Changes to an antibody Fv directed at a bacterial receiver domain

The target is a bacterial cyclic-phosphate processing Receiver domain-containing protein, possibly one domain of it: MKVYLDDERPTPKGWHRVYWPEEAIALLQQGTVTEISLDHDLGDDAHGTGYDVVLWIEEAVATQDFQPPVIRVHSANSSARQKMESGISNIKRLSTLG

Starting Fv (heavy chain H: and light chain L:, each numbered sequentially; unprefixed residues are the target's): VH: EVQLQESGPSLVKPSQTLSLTCSVTGDFVPFGIVSWIRKFPGNKLEYMGYIFFLGFTVYHPSLKSRISITRDTSKNQHYLQLSSVTTEDTATYYCANNELSYWGEGTLVTVSA VL: DIVLTQSPATLSVTPGDSVSLSCRASQSIIDGLHWYQQKSHESPRLLIKYASTLRSGIPSRFSGSGSGTDFTLSINSVETEDFGMYFCQQDLKEPYTFGGGTKLEIK

All structures and binding outcomes here are computational predictions, not measurements.

Trial 1. The changes are L to F at position H:54, which contacts target E59 and A60, and I to L at L:30, which rests against S78, S79 and Q82. The pair is predicted to weaken binding greatly. No reliable pose emerges, so contacts cannot explain the result. The starting Fv remains the working design.

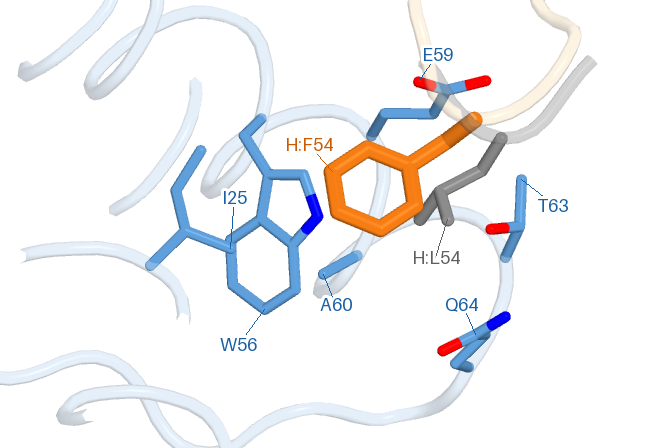
L (gray) to F (orange) at H:54, overlaid on the earlier pose, with target W56, E59 and A60 in blue. Each close-up shows one of several predicted models, with close polar atoms joined by dashes; some don't hold up in repeat predictions, and the text doesn't count them.

Trial 2. I to Y at L:29, which grazes target S79, accompanies D to N at L:91, which forms a salt bridge and backbone hydrogen bond with K83. The calculation strongly disfavors this variant. L:Y29 has no stable contact and L:N91 only brushes K83, suggesting that losing the charge pair is costly.

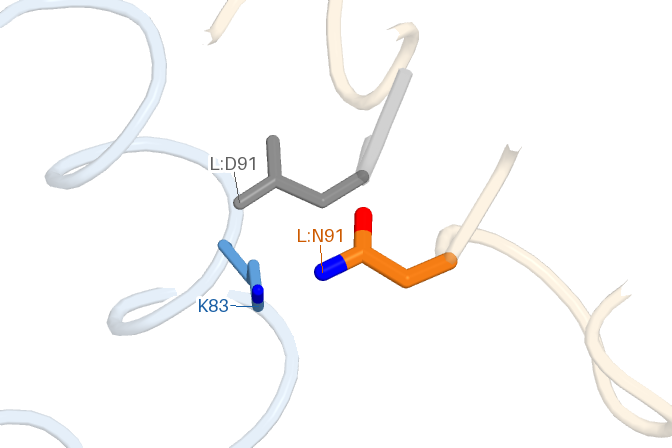
D to N at L:91, beside target K83.

Trial 3. N to Q at H:97, which hydrogen-bonds to the target D45 backbone, is paired with I to V at L:29, which skims S79. The predicted effect is highly deleterious. L:V29 still skims S79, but H:Q97 disengages and H:N98 loses its bond to D52. The longer amide may unsettle CDR-H3.

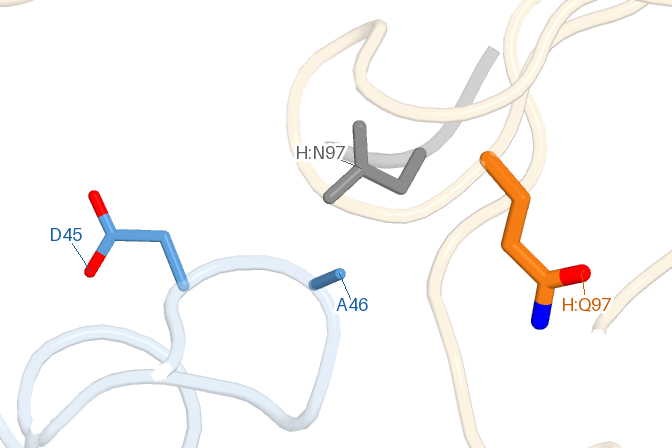
N to Q at H:97, with target D45 and A46.

Trial 4. This trial changes F to Y at H:53, which contacts target D52, W56 and E59, and Y to T at L:50, which lies against H40, N77 and A80. Predicted binding weakens sharply. H:Y53 adds a hydrogen bond to D52, but L:T50 scarcely reaches the target and two other light-chain hydrogen bonds disappear. Removing the L:50 ring is a plausible cause.

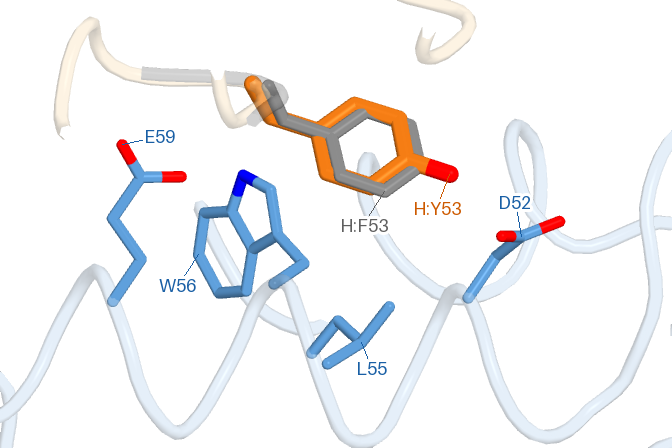
F to Y at H:53, with target D52, W56 and E59.

Trial 5. L to R at H:54, against target E59 and A60, comes with E to K at H:99, against D45 and T49. The calculation disfavors the pair. H:R54 hydrogen-bonds to Q64 and H:K99 to H40, but the lysine approaches K83, which loses its salt bridge to L:D91. Repulsion may outweigh the new bonds.

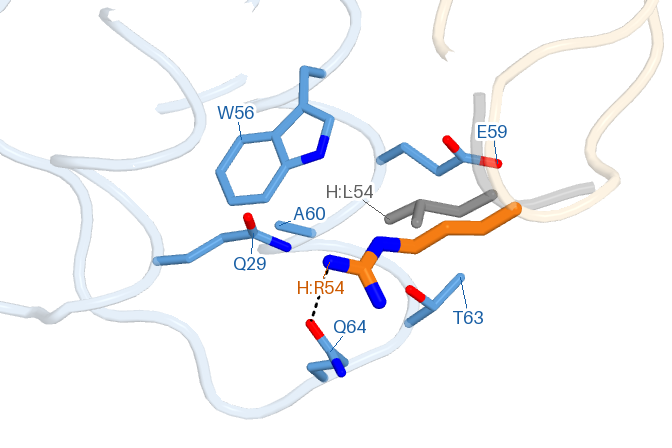
L to R at H:54, near target E59, A60 and Q64.

Trial 6. The changes are P to H at H:30, which touches target E22, and F to D at H:53, whose ring meets D52 and W56. They are predicted to be severely damaging. The complex cannot be placed reliably, although a carboxylate near D52 and E59 would plausibly trade aromatic packing for repulsion.

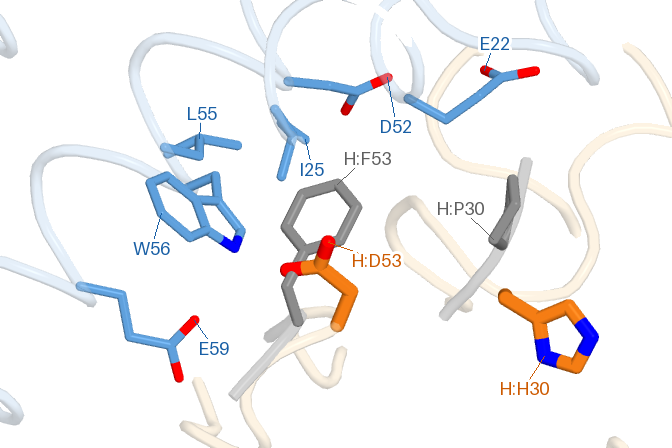
F to D at H:53 and P to H at H:30, overlaid on the earlier pose near target E22, D52 and W56.

Trial 7. F to D at H:56, which contacts target E59, joins D to T at L:31, which hydrogen-bonds to S78 and S79. Binding is predicted to be much weaker. H:D56 keeps the E59 contacts, whereas L:T31 only grazes S79. Both the lost serine bonds and an acid beside E59 could contribute.

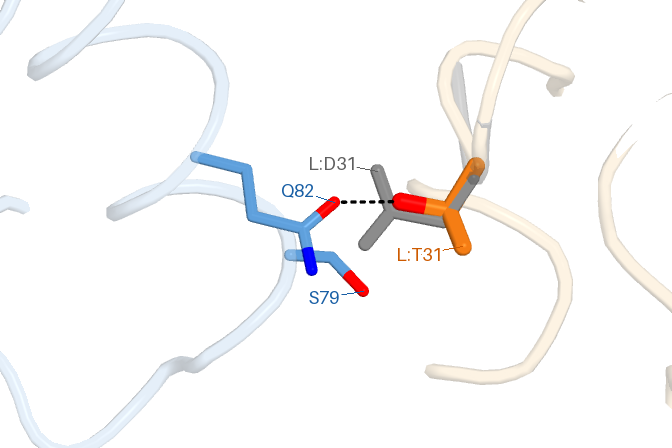
D to T at L:31, near target S79 and Q82, with the old binder overlaid on the new pose.

Trial 8. L to F at H:54, against target E59 and A60, is combined with K to L at L:93, which has no stable target contact. This is predicted to strengthen binding, and both changes enter the working design. H:F54 additionally reaches W56 and Q64, while L:L93 stays uninvolved. Broader packing on the target helix probably helps, although neither change is isolated.

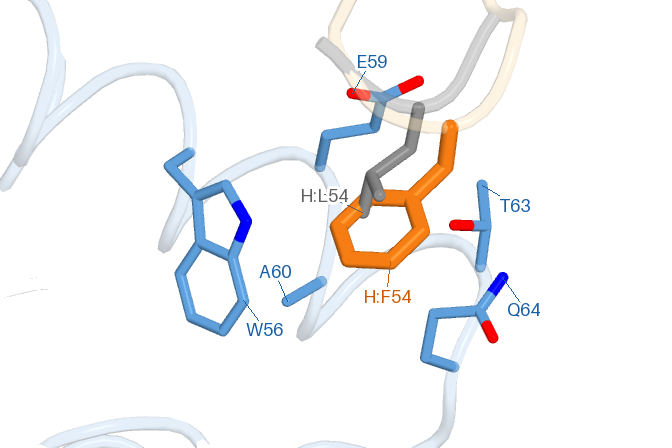
L to F at H:54, with target W56, E59, A60 and Q64.

Trial 9. F to Y at H:53, which contacts target L55, W56 and E59, accompanies G to H at L:32, whose backbone bonds to S79. The variant is heavily disfavored by the calculation and has no dependable pose. Because H:Y53 is accommodated in trial 4, crowding by the histidine is a tentative explanation.

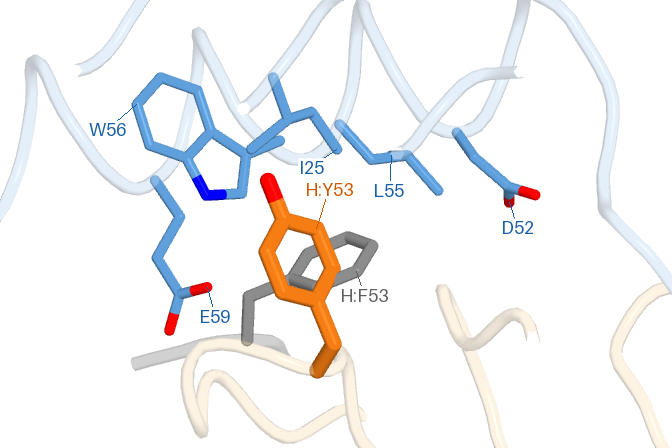
F to Y at H:53, overlaid on the earlier pose near target L55, W56 and E59.

Trial 10. The changes are F to N at H:56, which contacts target E59 and T63, and N to R at H:97, which bonds to the D45 backbone. They are predicted to be advantageous and are carried forward. H:N56 retains E59, while H:R97 has no stable contact. H:I33 gains packing with L55 and H:F53 with D52, and H:N98 switches from D52 to the D45 backbone. These mixed shifts offer no clear explanation.

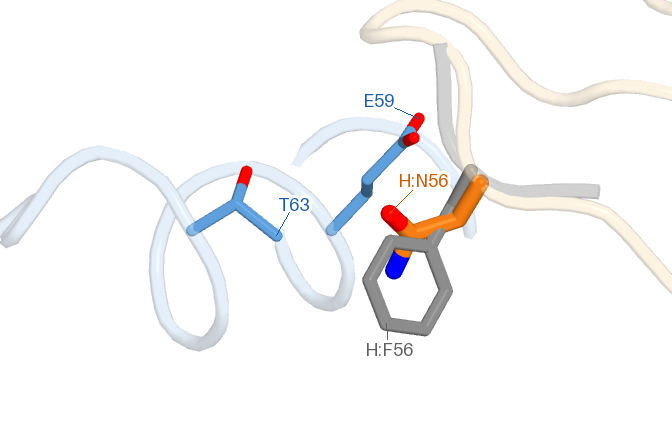
F to N at H:56, beside target E59 and T63.

Trial 11. G to D at H:55, whose backbone bonds to target E59, is paired with T to V at L:53, which brushes D41. A large weakening of binding is predicted. L:V53 merely grazes N77, and H:53, H:54 and H:55 all lose their backbone bonds to E59. Aspartate probably distorts the glycine turn or repels the glutamate it cradles.

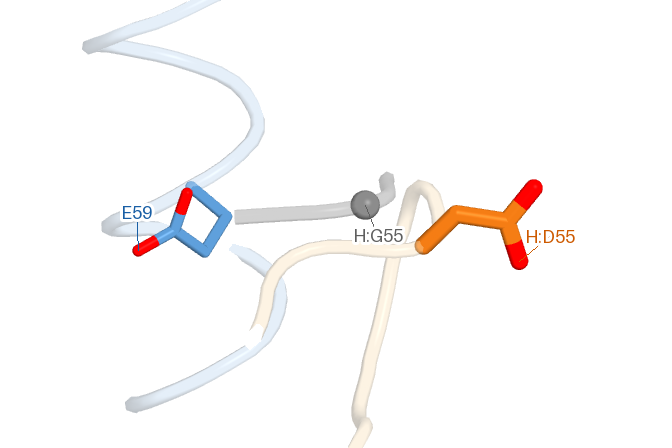
G to D at H:55, beside target E59.

Trial 12. This trial changes F to M at H:53, which contacts target D52, L55, W56 and E59, and D to K at L:31, which bonds to S78 and S79. The combination is predicted to be very deleterious. Without a trustworthy pose, loss of the ring and charge reversal beside the serines remain only possible causes.

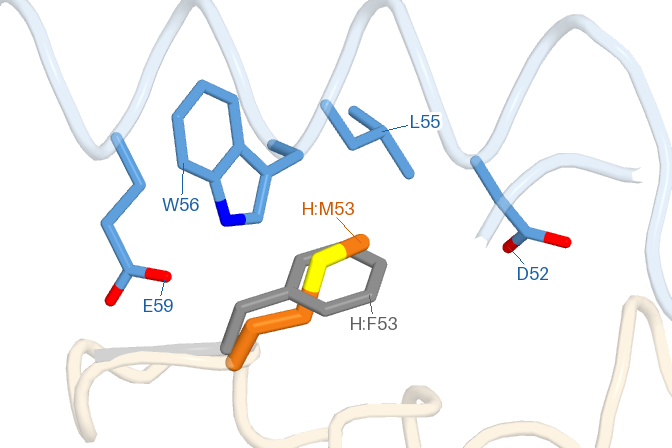
F to M at H:53, with target D52, L55, W56 and E59.

Trial 13. F to L at H:52, against target L55 and E59, comes with N to R at H:98, which bonds to the D45 and A46 backbone. The calculation favors the pair, and the working design takes both. H:L52 preserves its packing, while H:R98 lies along Y51 and L55 and forms a salt bridge with D52. H:R97 also gains a bond to the A46 backbone. These additions may outweigh the proximity of H:R98 to positively charged K83.

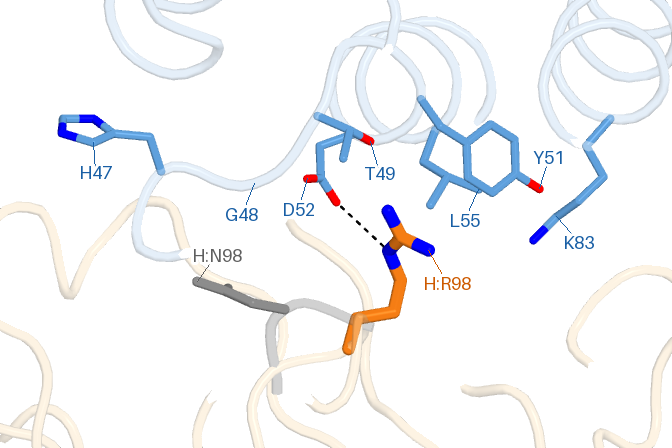
N to R at H:98, among target Y51, D52, L55 and K83.

Trial 14. R to T at H:98, which contacts target Y51, D52 and L55, joins I to L at L:30, against S78, S79 and Q82. The predicted effect is neutral, and neither is retained. L:L30 keeps the same partners, while H:T98 bonds to the D45 backbone and touches G48. New hydrogen bonds, including H:E99 to H40, may offset the lost salt bridge.

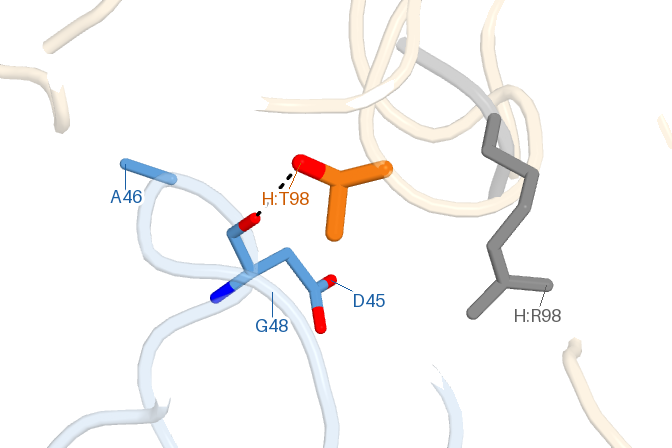
R to T at H:98, near target D45, A46 and G48, with the old binder overlaid on the new pose.

Trial 15. The changes are L to W at H:52, against target L55 and E59, and Y to R at L:50, which hydrogen-bonds to H40 and covers H40, N77 and A80. They are predicted to be highly damaging. H:W52 adds E58, while L:R50 pairs with D41 but abandons H40 and A80. As in trial 4, losing the ring may matter, though tryptophan's bulk could also contribute.

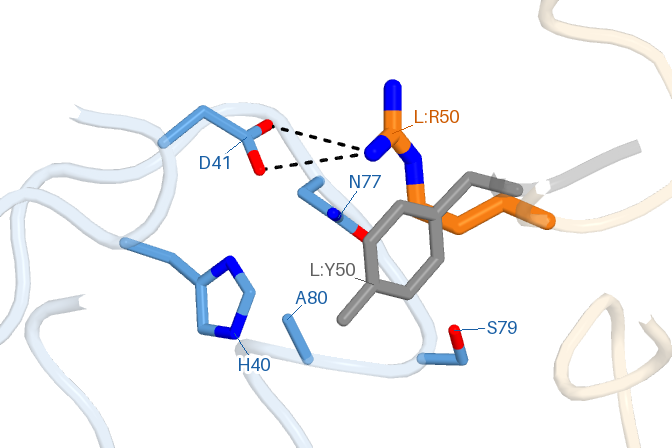
Y to R at L:50, with target H40, D41, N77 and A80.

Trial 16. Y to F at L:50, which contacts target H40, N77 and A80, accompanies D to E at L:91, the partner of K83. The pair is predicted to be tolerated without gain, so the working design stands. L:F50 keeps the packing without the H40 hydrogen bond, and L:E91 keeps the salt bridge. Ring and charge appear to matter more than hydroxyl or side-chain length.

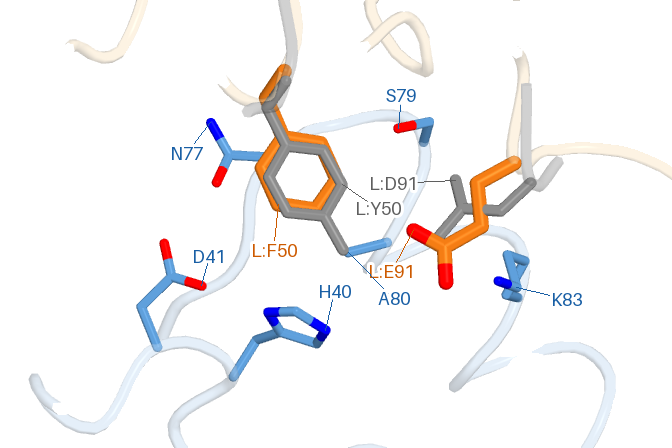
Y to F at L:50 and D to E at L:91, with target H40, N77, A80 and K83.

Trial 17. F to L at H:28, against target E22 and H47, is combined with N to F at H:56, which contacts E59. Predicted binding is essentially unchanged, and neither is adopted. H:L28 keeps both partners and adds A46, while H:F56 retains the E59 contacts. The H:56 hydrogen bond uses the backbone, which may explain why either residue serves.

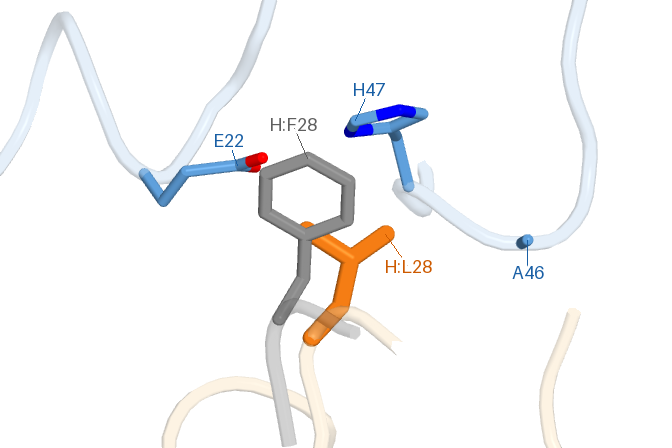
F to L at H:28, with target E22, A46 and H47.

Trial 18. F to G at H:54, which spans target W56, E59, A60 and Q64, is paired with E to D at H:99, which touches T49 near D52. This is predicted to weaken binding. H:G54 keeps only the backbone bond to E59, and H:D99 sits near acidic D45. Lost packing is a likely cost, perhaps compounded by repulsion.

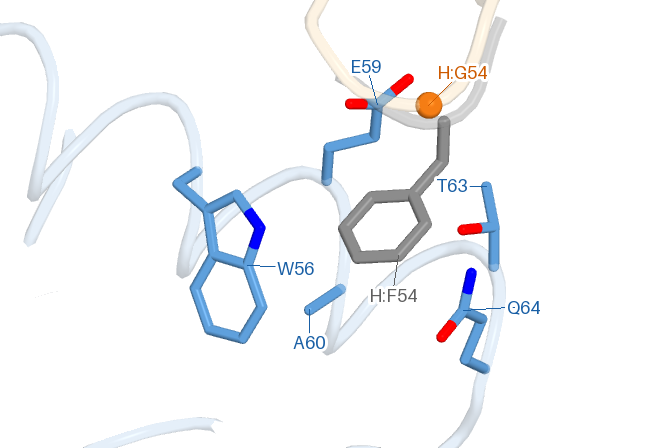
F to G at H:54, with target W56, E59, A60 and Q64.

The best design is that of trial 13, predicted to bind far better than the start. It carries H:L52, H:F54, H:N56, H:R97, H:R98 and L:L93: VH: EVQLQESGPSLVKPSQTLSLTCSVTGDFVPFGIVSWIRKFPGNKLEYMGYILFFGNTVYHPSLKSRISITRDTSKNQHYLQLSSVTTEDTATYYCARRELSYWGEGTLVTVSA VL: DIVLTQSPATLSVTPGDSVSLSCRASQSIIDGLHWYQQKSHESPRLLIKYASTLRSGIPSRFSGSGSGTDFTLSINSVETEDFGMYFCQQDLLEPYTFGGGTKLEIK

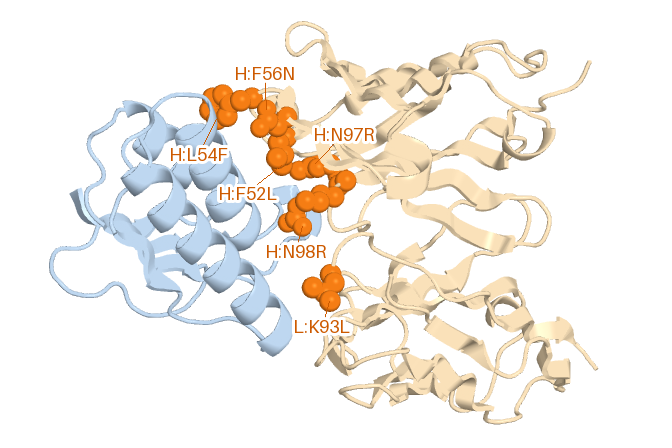
The final complex, with the target pale blue, the binder pale orange and changed side chains as orange spheres.

Against this target, the predictions favor a CDR-H2 whose backbone surrounds E59 from H:53 to H:56, with glycine at H:55 and phenylalanines at H:53 and H:54 covering the helix around W56. In the light chain they favor an aromatic ring at L:50 against H40, N77 and A80, an acid at L:91 for K83, and L:D31 and L:G32 for hydrogen bonds to S79. There is more latitude at H:28, H:56 and H:98, where arginine reaching D52 and threonine reaching the D45 backbone fare similarly. Because all changes come in pairs, these assignments are inferences. The calculation disfavors variants that add acids to the E59-binding loop, put lysine at H:99 near K83, remove the rings at H:53, H:54 or L:50, or disrupt the light-chain bonds to S79 and K83.